# Mutating a nanobody against a DUF971 family protein

The target is a DUF971 family protein from Candidatus Kryptonia: MLCPTKIERVNDKLKFTWNDGYESVLSLKFLRDNCPCAVCSAERDESSLIKLPVSGQYEIKEINLVGNYGIQITWGDGHNTGIYDFEYLRNLKEE

The starting nanobody, numbered sequentially along its chain: QVQLVESGGGLVQAGDSLRLSCAASGRTFNILTMGWFRQAPGKERERVASITLLPNSTDYADSVKGRFTISRDNAKRTLYLQMNTLKPEDTAVYYCAAYEIFSSDYWGQGTQVTVSS

The two are predicted to dock like this:
Amino acid sequence: MLCPTKIERVNDKLKFTWNDGYESVLSLKFLRDNCPCAVCSAERDESSLIKLPVSGQYEIKEINLVGNYGIQITWGDGHNTGIYDFEYLRNLKEE
Amino acid sequence: QVQLVESGGGLVQAGDSLRLSCAASGRTFNILTMGWFRQAPGKERERVASITLLPNSTDYADSVKGRFTISRDNAKRTLYLQMNTLKPEDTAVYYCAAYEIFSSDYWGQGTQVTVSS
Repeated sequence: MLCPTKIERVNDKLKFTWNDGYESVLSLKFLRDNCPCAVCSAERDESSLIKLPVSGQYEIKEINLVGNYGIQITWGDGHNTGIYDFEYLRNLKEE
Repeated sequence: QVQLVESGGGLVQAGDSLRLSCAASGRTFNILTMGWFRQAPGKERERVASITLLPNSTDYADSVKGRFTISRDNAKRTLYLQMNTLKPEDTAVYYCAAYEIFSSDYWGQGTQVTVSS
């Protein structure tokens, strides 16, 4: 069962240290663009939408644990409806 | 904003068992990892055991594997260390530690464990 042991902010990225010793680094922009909530998922599926930047949308205001399985990120624009479970976070790849 | 208070230390003989407890209070809902550390006189603080949110995701220093068991009761906000087959080299001040997401570690004040031969 995979679980982070540490989650750190490093500049514009989050660094995850996992209980198997693996480390992953994901930018805040990538995490926001891949928010798993229903609204964000639907918007990604509508390829014709033009989205204007929102102040603070790539800044973290707060992170909270959800049970023993994930995190909720509250972004600087107030968006907080996505729960990033640990399996999802582990499988995210920013290249 | 997290306070940790250790208890259960004392003076015992080699071969005895002790159970340490660490009560966490304050804003504890973002604690990701907890652990036990120890420091003997004249030595650096060393990690003894750690545990994540998952009860079977534990890690132990080689010197205590098979003798010590860490466990965490999130409902009671308590961390435990069951120490079996104690040796004089286990003599140290034992510290409870907690890592909150994005934060530095929180530390208790320590509880003394003394194992006489």

Every structure and outcome here is a computed prediction, and none has been confirmed by experiment.

## L32→F + L53→K

Does the L32→F + L53→K mutant gain or lose predicted affinity relative to the starting design?

Prediction: It loses a great deal. In the starting binder, L32 of CDR1 rests against target P4, T5, K6 and I7, while L53 of CDR2 lies on target L65, N68 and F86. The mutant has no reliable bound pose. The larger ring may crowd its site, or lysine may suit its largely hydrophobic surroundings poorly.

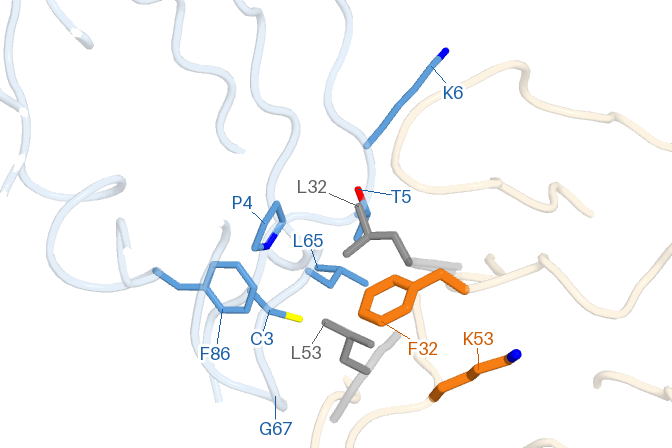
L32→F + L53→K near target P4, T5, K6, L65 and F86, with old side chains gray, new ones orange and target residues blue. Only one of the repeated predictions is pictured each time, with dashes for its possible hydrogen bonds; the discussion ignores those that don't recur across predictions.

## P55→T

Is the P55→T mutant predicted to bind more strongly?

Prediction: No, it appears to bind more weakly. Binder P55, in CDR2, has no lasting contact, and threonine only grazes target M1, C3 and N19. Its neighbours rearrange: binder L53 leaves target L65 and N68, while binder L54 picks up target N68 and F86. Proline's rigidity may help hold this loop in shape.

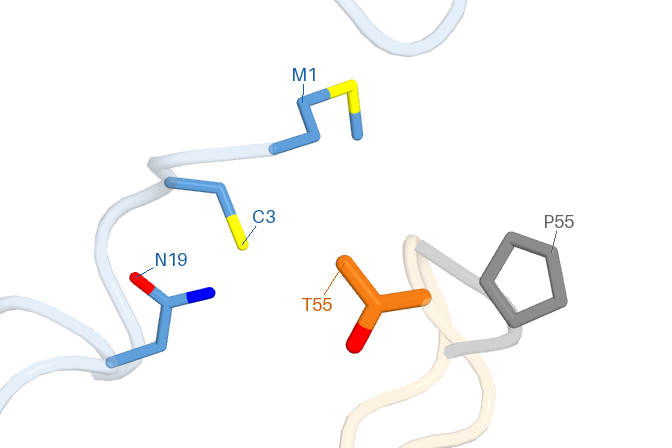
P55→T beside target M1, C3 and N19.

## Y99→E

What does Y99→E do to predicted binding strength?

Prediction: It lowers it. In CDR3, binder Y99 lies against target K6 and hydrogen-bonds to the backbone of target I7. Glutamate trades both for a salt bridge with K6. The pose shifts, and binder T33 loses its hydrogen bond to the target T5 backbone. An exposed charge pair seems a poor substitute for what tyrosine provides.

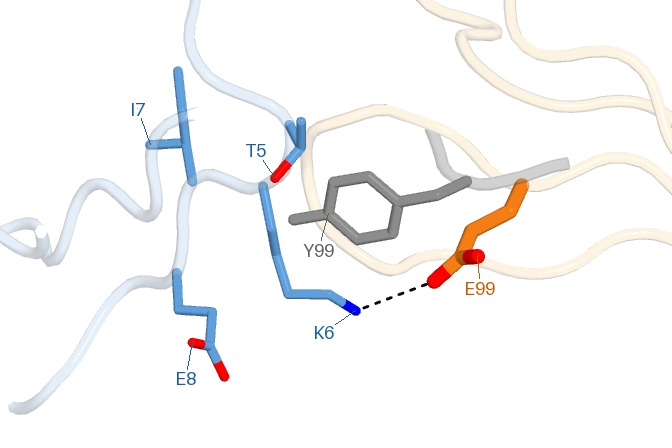
Y99→E beside target T5, K6, I7 and E8.

## N30→L

Is the N30→L version expected to be a better binder than the working design, our best so far?

Prediction: No, a far poorer one. Binder N30, in CDR1, hydrogen-bonds to target N64 and to the backbone of target I63 and L65. Leucine is similar in size, but its side chain cannot make these bonds, which probably explains why the mutant finds no dependable pose.

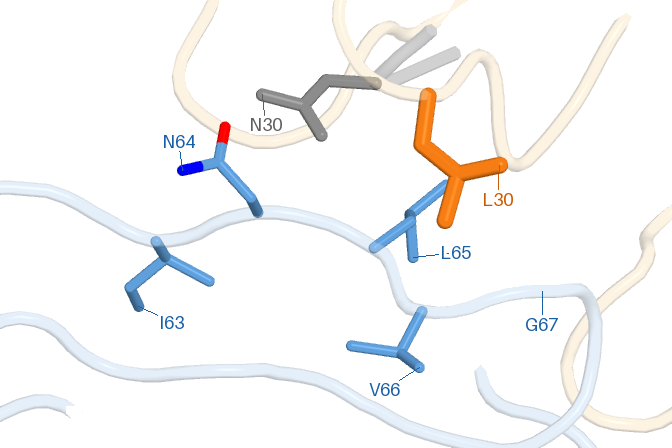
N30→L, laid onto the earlier design's pose, beside target I63, N64 and L65.

## F29→H

Does F29→H favour or disfavour binding in the model?

Prediction: It favours it, and this mutant becomes the working design. Binder F29, in CDR1, only brushes target N64 and L65. Histidine hydrogen-bonds to N64, and binder L32 gains contact with target L65. A smaller, more polar side chain may suit this edge of the interface better than phenylalanine.

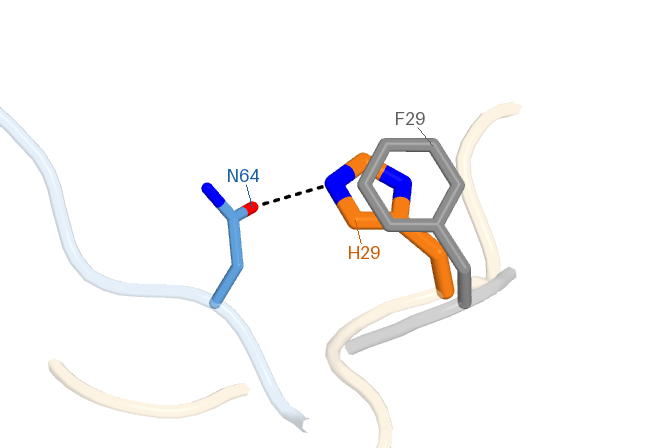
F29→H beside target N64.

## T52→I + F102→L

Does predicted affinity rise or fall with T52→I + F102→L?

Prediction: It falls. In CDR2, isoleucine touches target T5 just as threonine does. In CDR3, binder F102 covers target I7, E8, R9, L14, I60 and I63 and makes a backbone hydrogen bond with I7. Leucine keeps that bond but no longer reaches L14 or I60. Binder T33 also loses its bond to target T5, and we cannot assign the decline to either mutation alone.

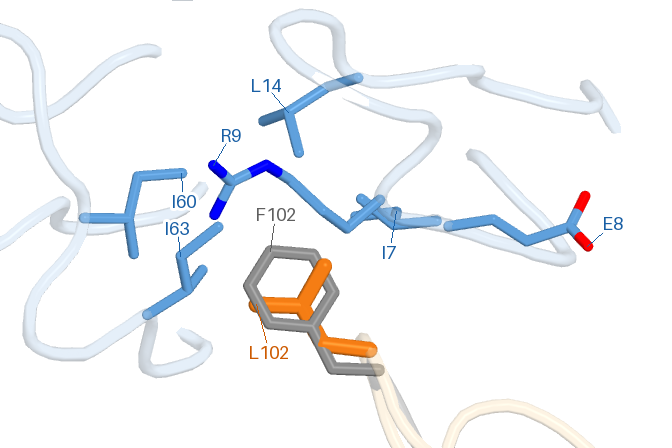
F102→L among target I7, E8, R9, L14, I60 and I63.

## I101→Y + F102→M

Should we expect tighter binding from I101→Y + F102→M?

Prediction: No, binding appears much weaker. Binder I101, in CDR3, sits on a hydrophobic patch of target I7, I63 and L65, right beside F102. With both replaced, no trustworthy pose emerges. Tyrosine may be too bulky for the patch, or flexible methionine may anchor the loop less well.

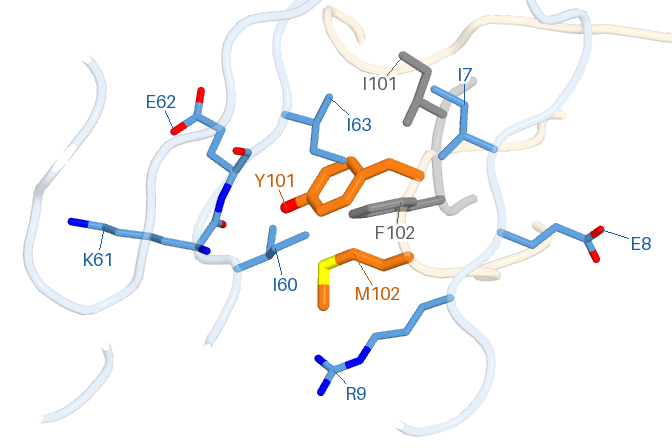
I101→Y + F102→M near target I7, E8, R9, I60 and I63.

## L53→P + Y99→F

How does L53→P + Y99→F affect modelled binding strength?

Prediction: It drops sharply. Proline gives up binder L53's contacts with target C3, L65, N68 and F86. Phenylalanine lacks the hydroxyl of binder Y99 and holds neither target K6 nor I7. New contacts, including a salt bridge from binder D105 to target K6, apparently cannot make up for two vacated sites.

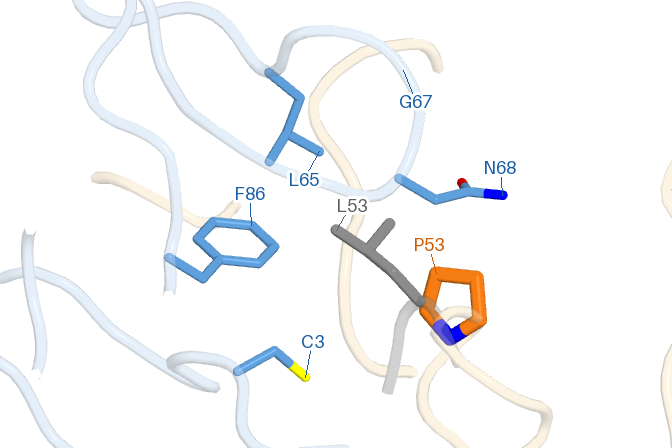
L53→P near target C3, L65, N68 and F86.

## L54→F + S57→E

Would the model call L54→F + S57→E a better binder than the working design?

Prediction: No, a much poorer one. Both positions are in CDR2. Binder L54 contacts target M1, C3 and N68, whereas phenylalanine retains only N68. Binder S57 hydrogen-bonds to target N19, which glutamate merely skims. Binder H29 and N30 each lose a hydrogen bond too, suggesting that the larger side chains unsettle more than their own loop.

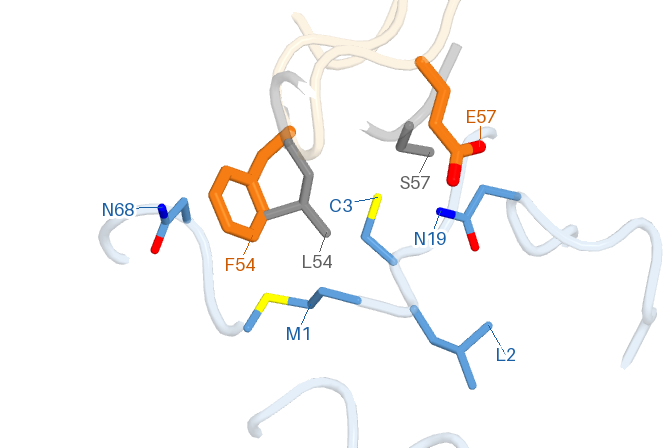
L54→F + S57→E near target M1, C3, N19 and N68.

## L53→R + F102→K

Is L53→R + F102→K predicted to help binding or hinder it?

Prediction: It hinders it greatly. Arginine keeps target L65 and hydrogen-bonds to the target G67 backbone, but loses C3, N68 and F86. Lysine preserves the backbone bond with target I7, yet its side chain rests only on I63. Both mutations put charge where hydrophobic packing was, a likely reason for the loss.

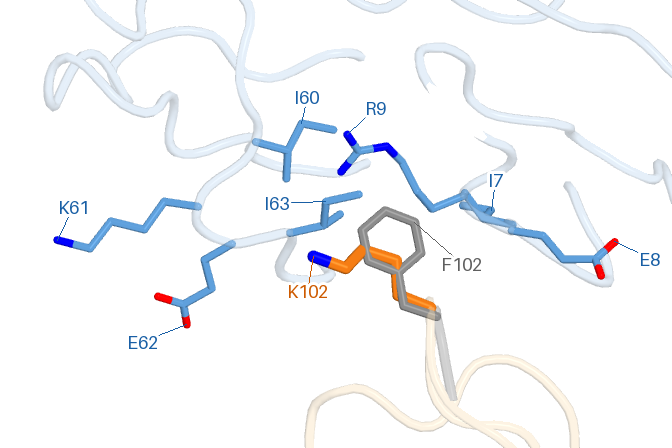
F102→K near target I7, E8, R9, I60 and I63.

## F102→L + S104→G

Does the F102→L + S104→G mutant gain or lose predicted affinity?

Prediction: It gains, and both mutations enter the working design. Leucine again keeps the backbone bond with target I7 and contacts I7, E8, R9 and I63, giving up L14 and I60. CDR3 position 104 has no persistent contact as serine or glycine, so the contacts do not explain the gain. Glycine may let the loop settle more easily. Since F102→L fares worse alongside T52→I, the accompanying mutation evidently matters.

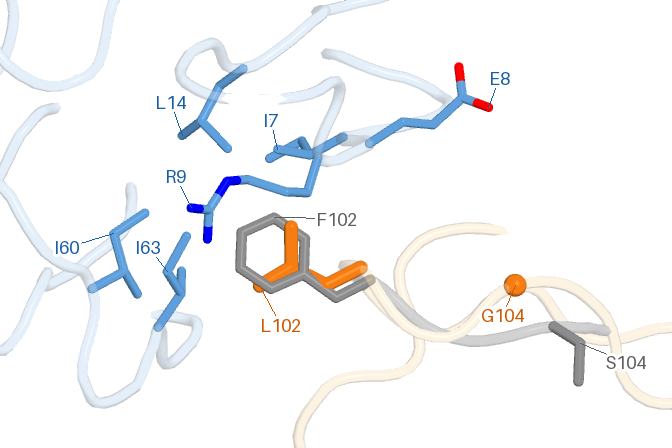
F102→L + S104→G, with target I7, E8, R9, L14, I60 and I63.

## N30→I

Is the N30→I mutant predicted to hold the target more tightly?

Prediction: No, it appears to bind more weakly. Isoleucine leans on target N64 and L65 but forfeits asparagine's hydrogen bonds to I63, N64 and L65. Binder H29 also loses its bond to target N64. Taken with N30→L, this suggests that hydrophobic contact cannot replace polar pairing along this target strand.

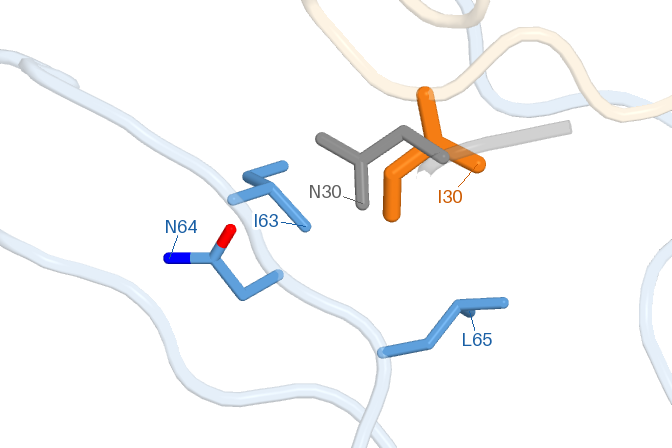
N30→I beside target I63, N64 and L65.

## T52→R + Y99→Q

What is the computed effect of T52→R + Y99→Q on binding strength?

Prediction: A large decrease. Arginine scarcely reaches target T5, where threonine sits in contact, and glutamine keeps neither of tyrosine's links to target K6 and I7. The pose shifts, and binder N30 loses its bonds to target I63 and N64. Arginine's bulk, the missing tyrosine or both could be responsible.

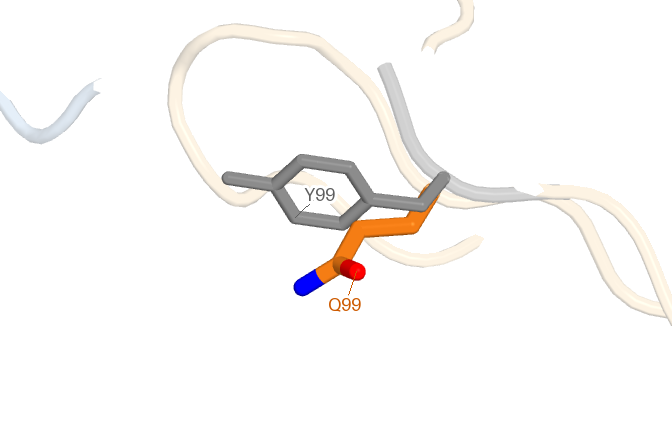
Y99→Q, with the old binder laid onto the new pose and no target residue close enough to be drawn.

## H29→M + S57→L

Is H29→M + S57→L expected to outperform the working design?

Prediction: No, they are about on par, and the working design stays. Methionine loses histidine's hydrogen bond to target N64 and only brushes L65. Leucine exchanges serine's bond to target N19 for contact with M1. Either these bonds contribute little, or the new packing offsets their loss.

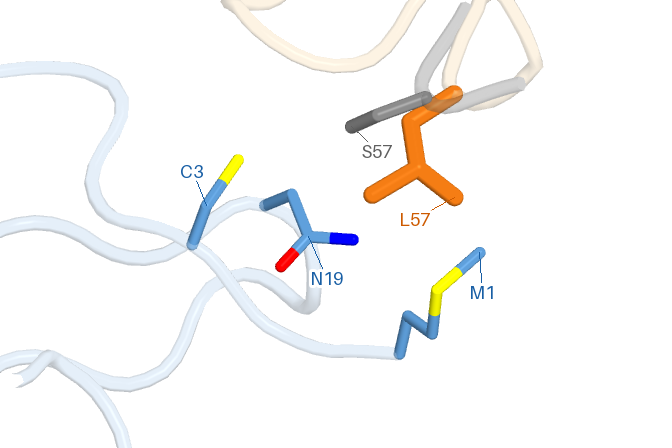
S57→L near target M1, C3 and N19.

## L32→Q + L53→R

Does L32→Q + L53→R favour or disfavour predicted binding?

Prediction: It strongly disfavours it, leaving no credible pose. Binder L32 had covered target P4 through I7, and binder L53 had rested on target L65, N68 and F86. Polar and charged replacements are probably costly to bury there, although this pair cannot tell us which matters more.

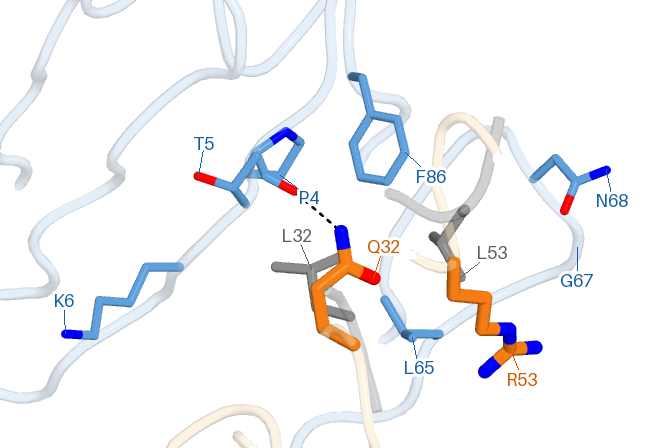
L32→Q + L53→R near target P4, T5, K6, L65, N68 and F86.

## L54→E + L102→F

Is affinity predicted to go up or down with L54→E + L102→F?

Prediction: It goes down. Glutamate abandons leucine's packing on target M1 and C3, and position 54 instead makes a backbone hydrogen bond to target N68. Phenylalanine regains target L14 and I60, but the backbone bond with I7 disappears, as does binder N30's bond to target N64. These losses may outweigh the ring's wider reach.

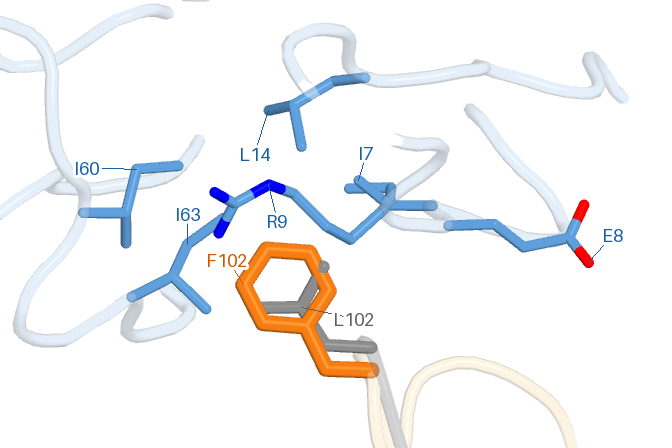
L102→F among target I7, E8, R9, L14, I60 and I63.

## H29→S + D105→W

Is the H29→S + D105→W mutant predicted to bind more strongly?

Prediction: Yes, it appears to, and both mutations are kept. Serine drops histidine's hydrogen bond to target N64 and just grazes L65. In CDR3, binder D105 has no lasting contact, and tryptophan only skims target K6. These contacts do not account for the gain, but they suggest that the hydrogen bond from position 29 is dispensable.

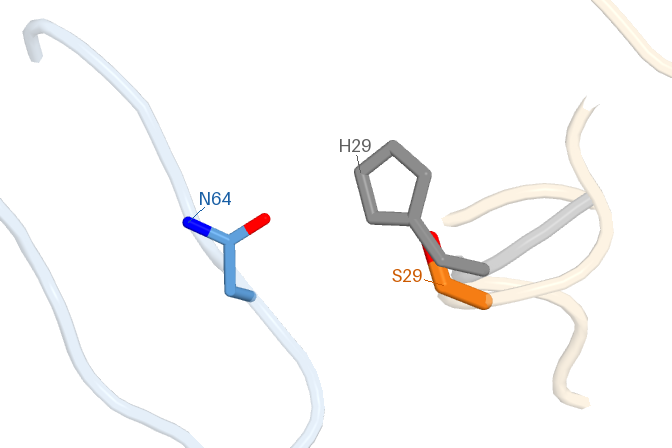
H29→S near target N64.

## The resulting design

The best design overall carries F29→S + F102→L + S104→G + D105→W: QVQLVESGGGLVQAGDSLRLSCAASGRTSNILTMGWFRQAPGKERERVASITLLPNSTDYADSVKGRFTISRDNAKRTLYLQMNTLKPEDTAVYYCAAYEILSGWYWGQGTQVTVSS

It is predicted to bind far better than the starting nanobody, with a confidently modelled interface.

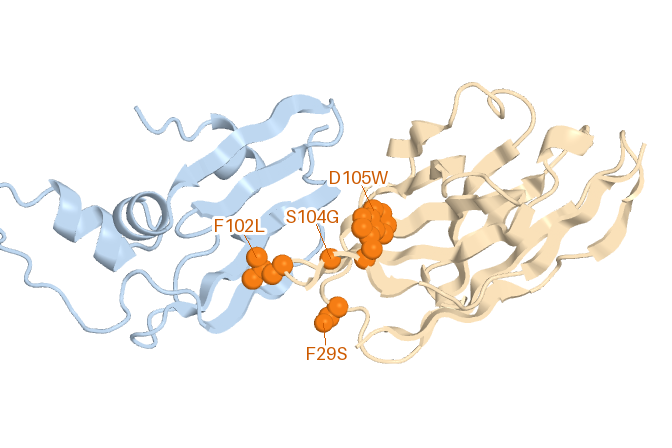
The final complex, with the target pale blue, the binder pale orange and side chains that differ from the start as orange spheres.

## What does this target want from a binder?

The predictions favour hydrogen bonds to the target's strands, surrounded by moderately sized hydrophobic side chains. The clearest preferences, seen in single mutants, are for binder N30 against target I63 to L65, binder Y99 against target K6 and I7, and proline at binder position 55. Binder T33 and position 102 add bonds to the backbone of target T5 and I7.

For packing, the predictions favour binder L32 over target P4 to I7, L53 on target L65, N68 and F86, L54 on target M1 and C3, and I101 on target I7, I63 and L65. Position 102 accepts leucine or phenylalanine, and position 52 does best as threonine. This evidence comes from paired mutations, so each individual preference is less certain.

The predictions argue against charge in these hydrophobic sites, extra bulk at binder positions 32, 52, 54 and 101, and hydrophobic replacements for N30. The improvements instead arise in mutants that keep the core contacts largely intact while changing peripheral binder positions 29, 104 and 105.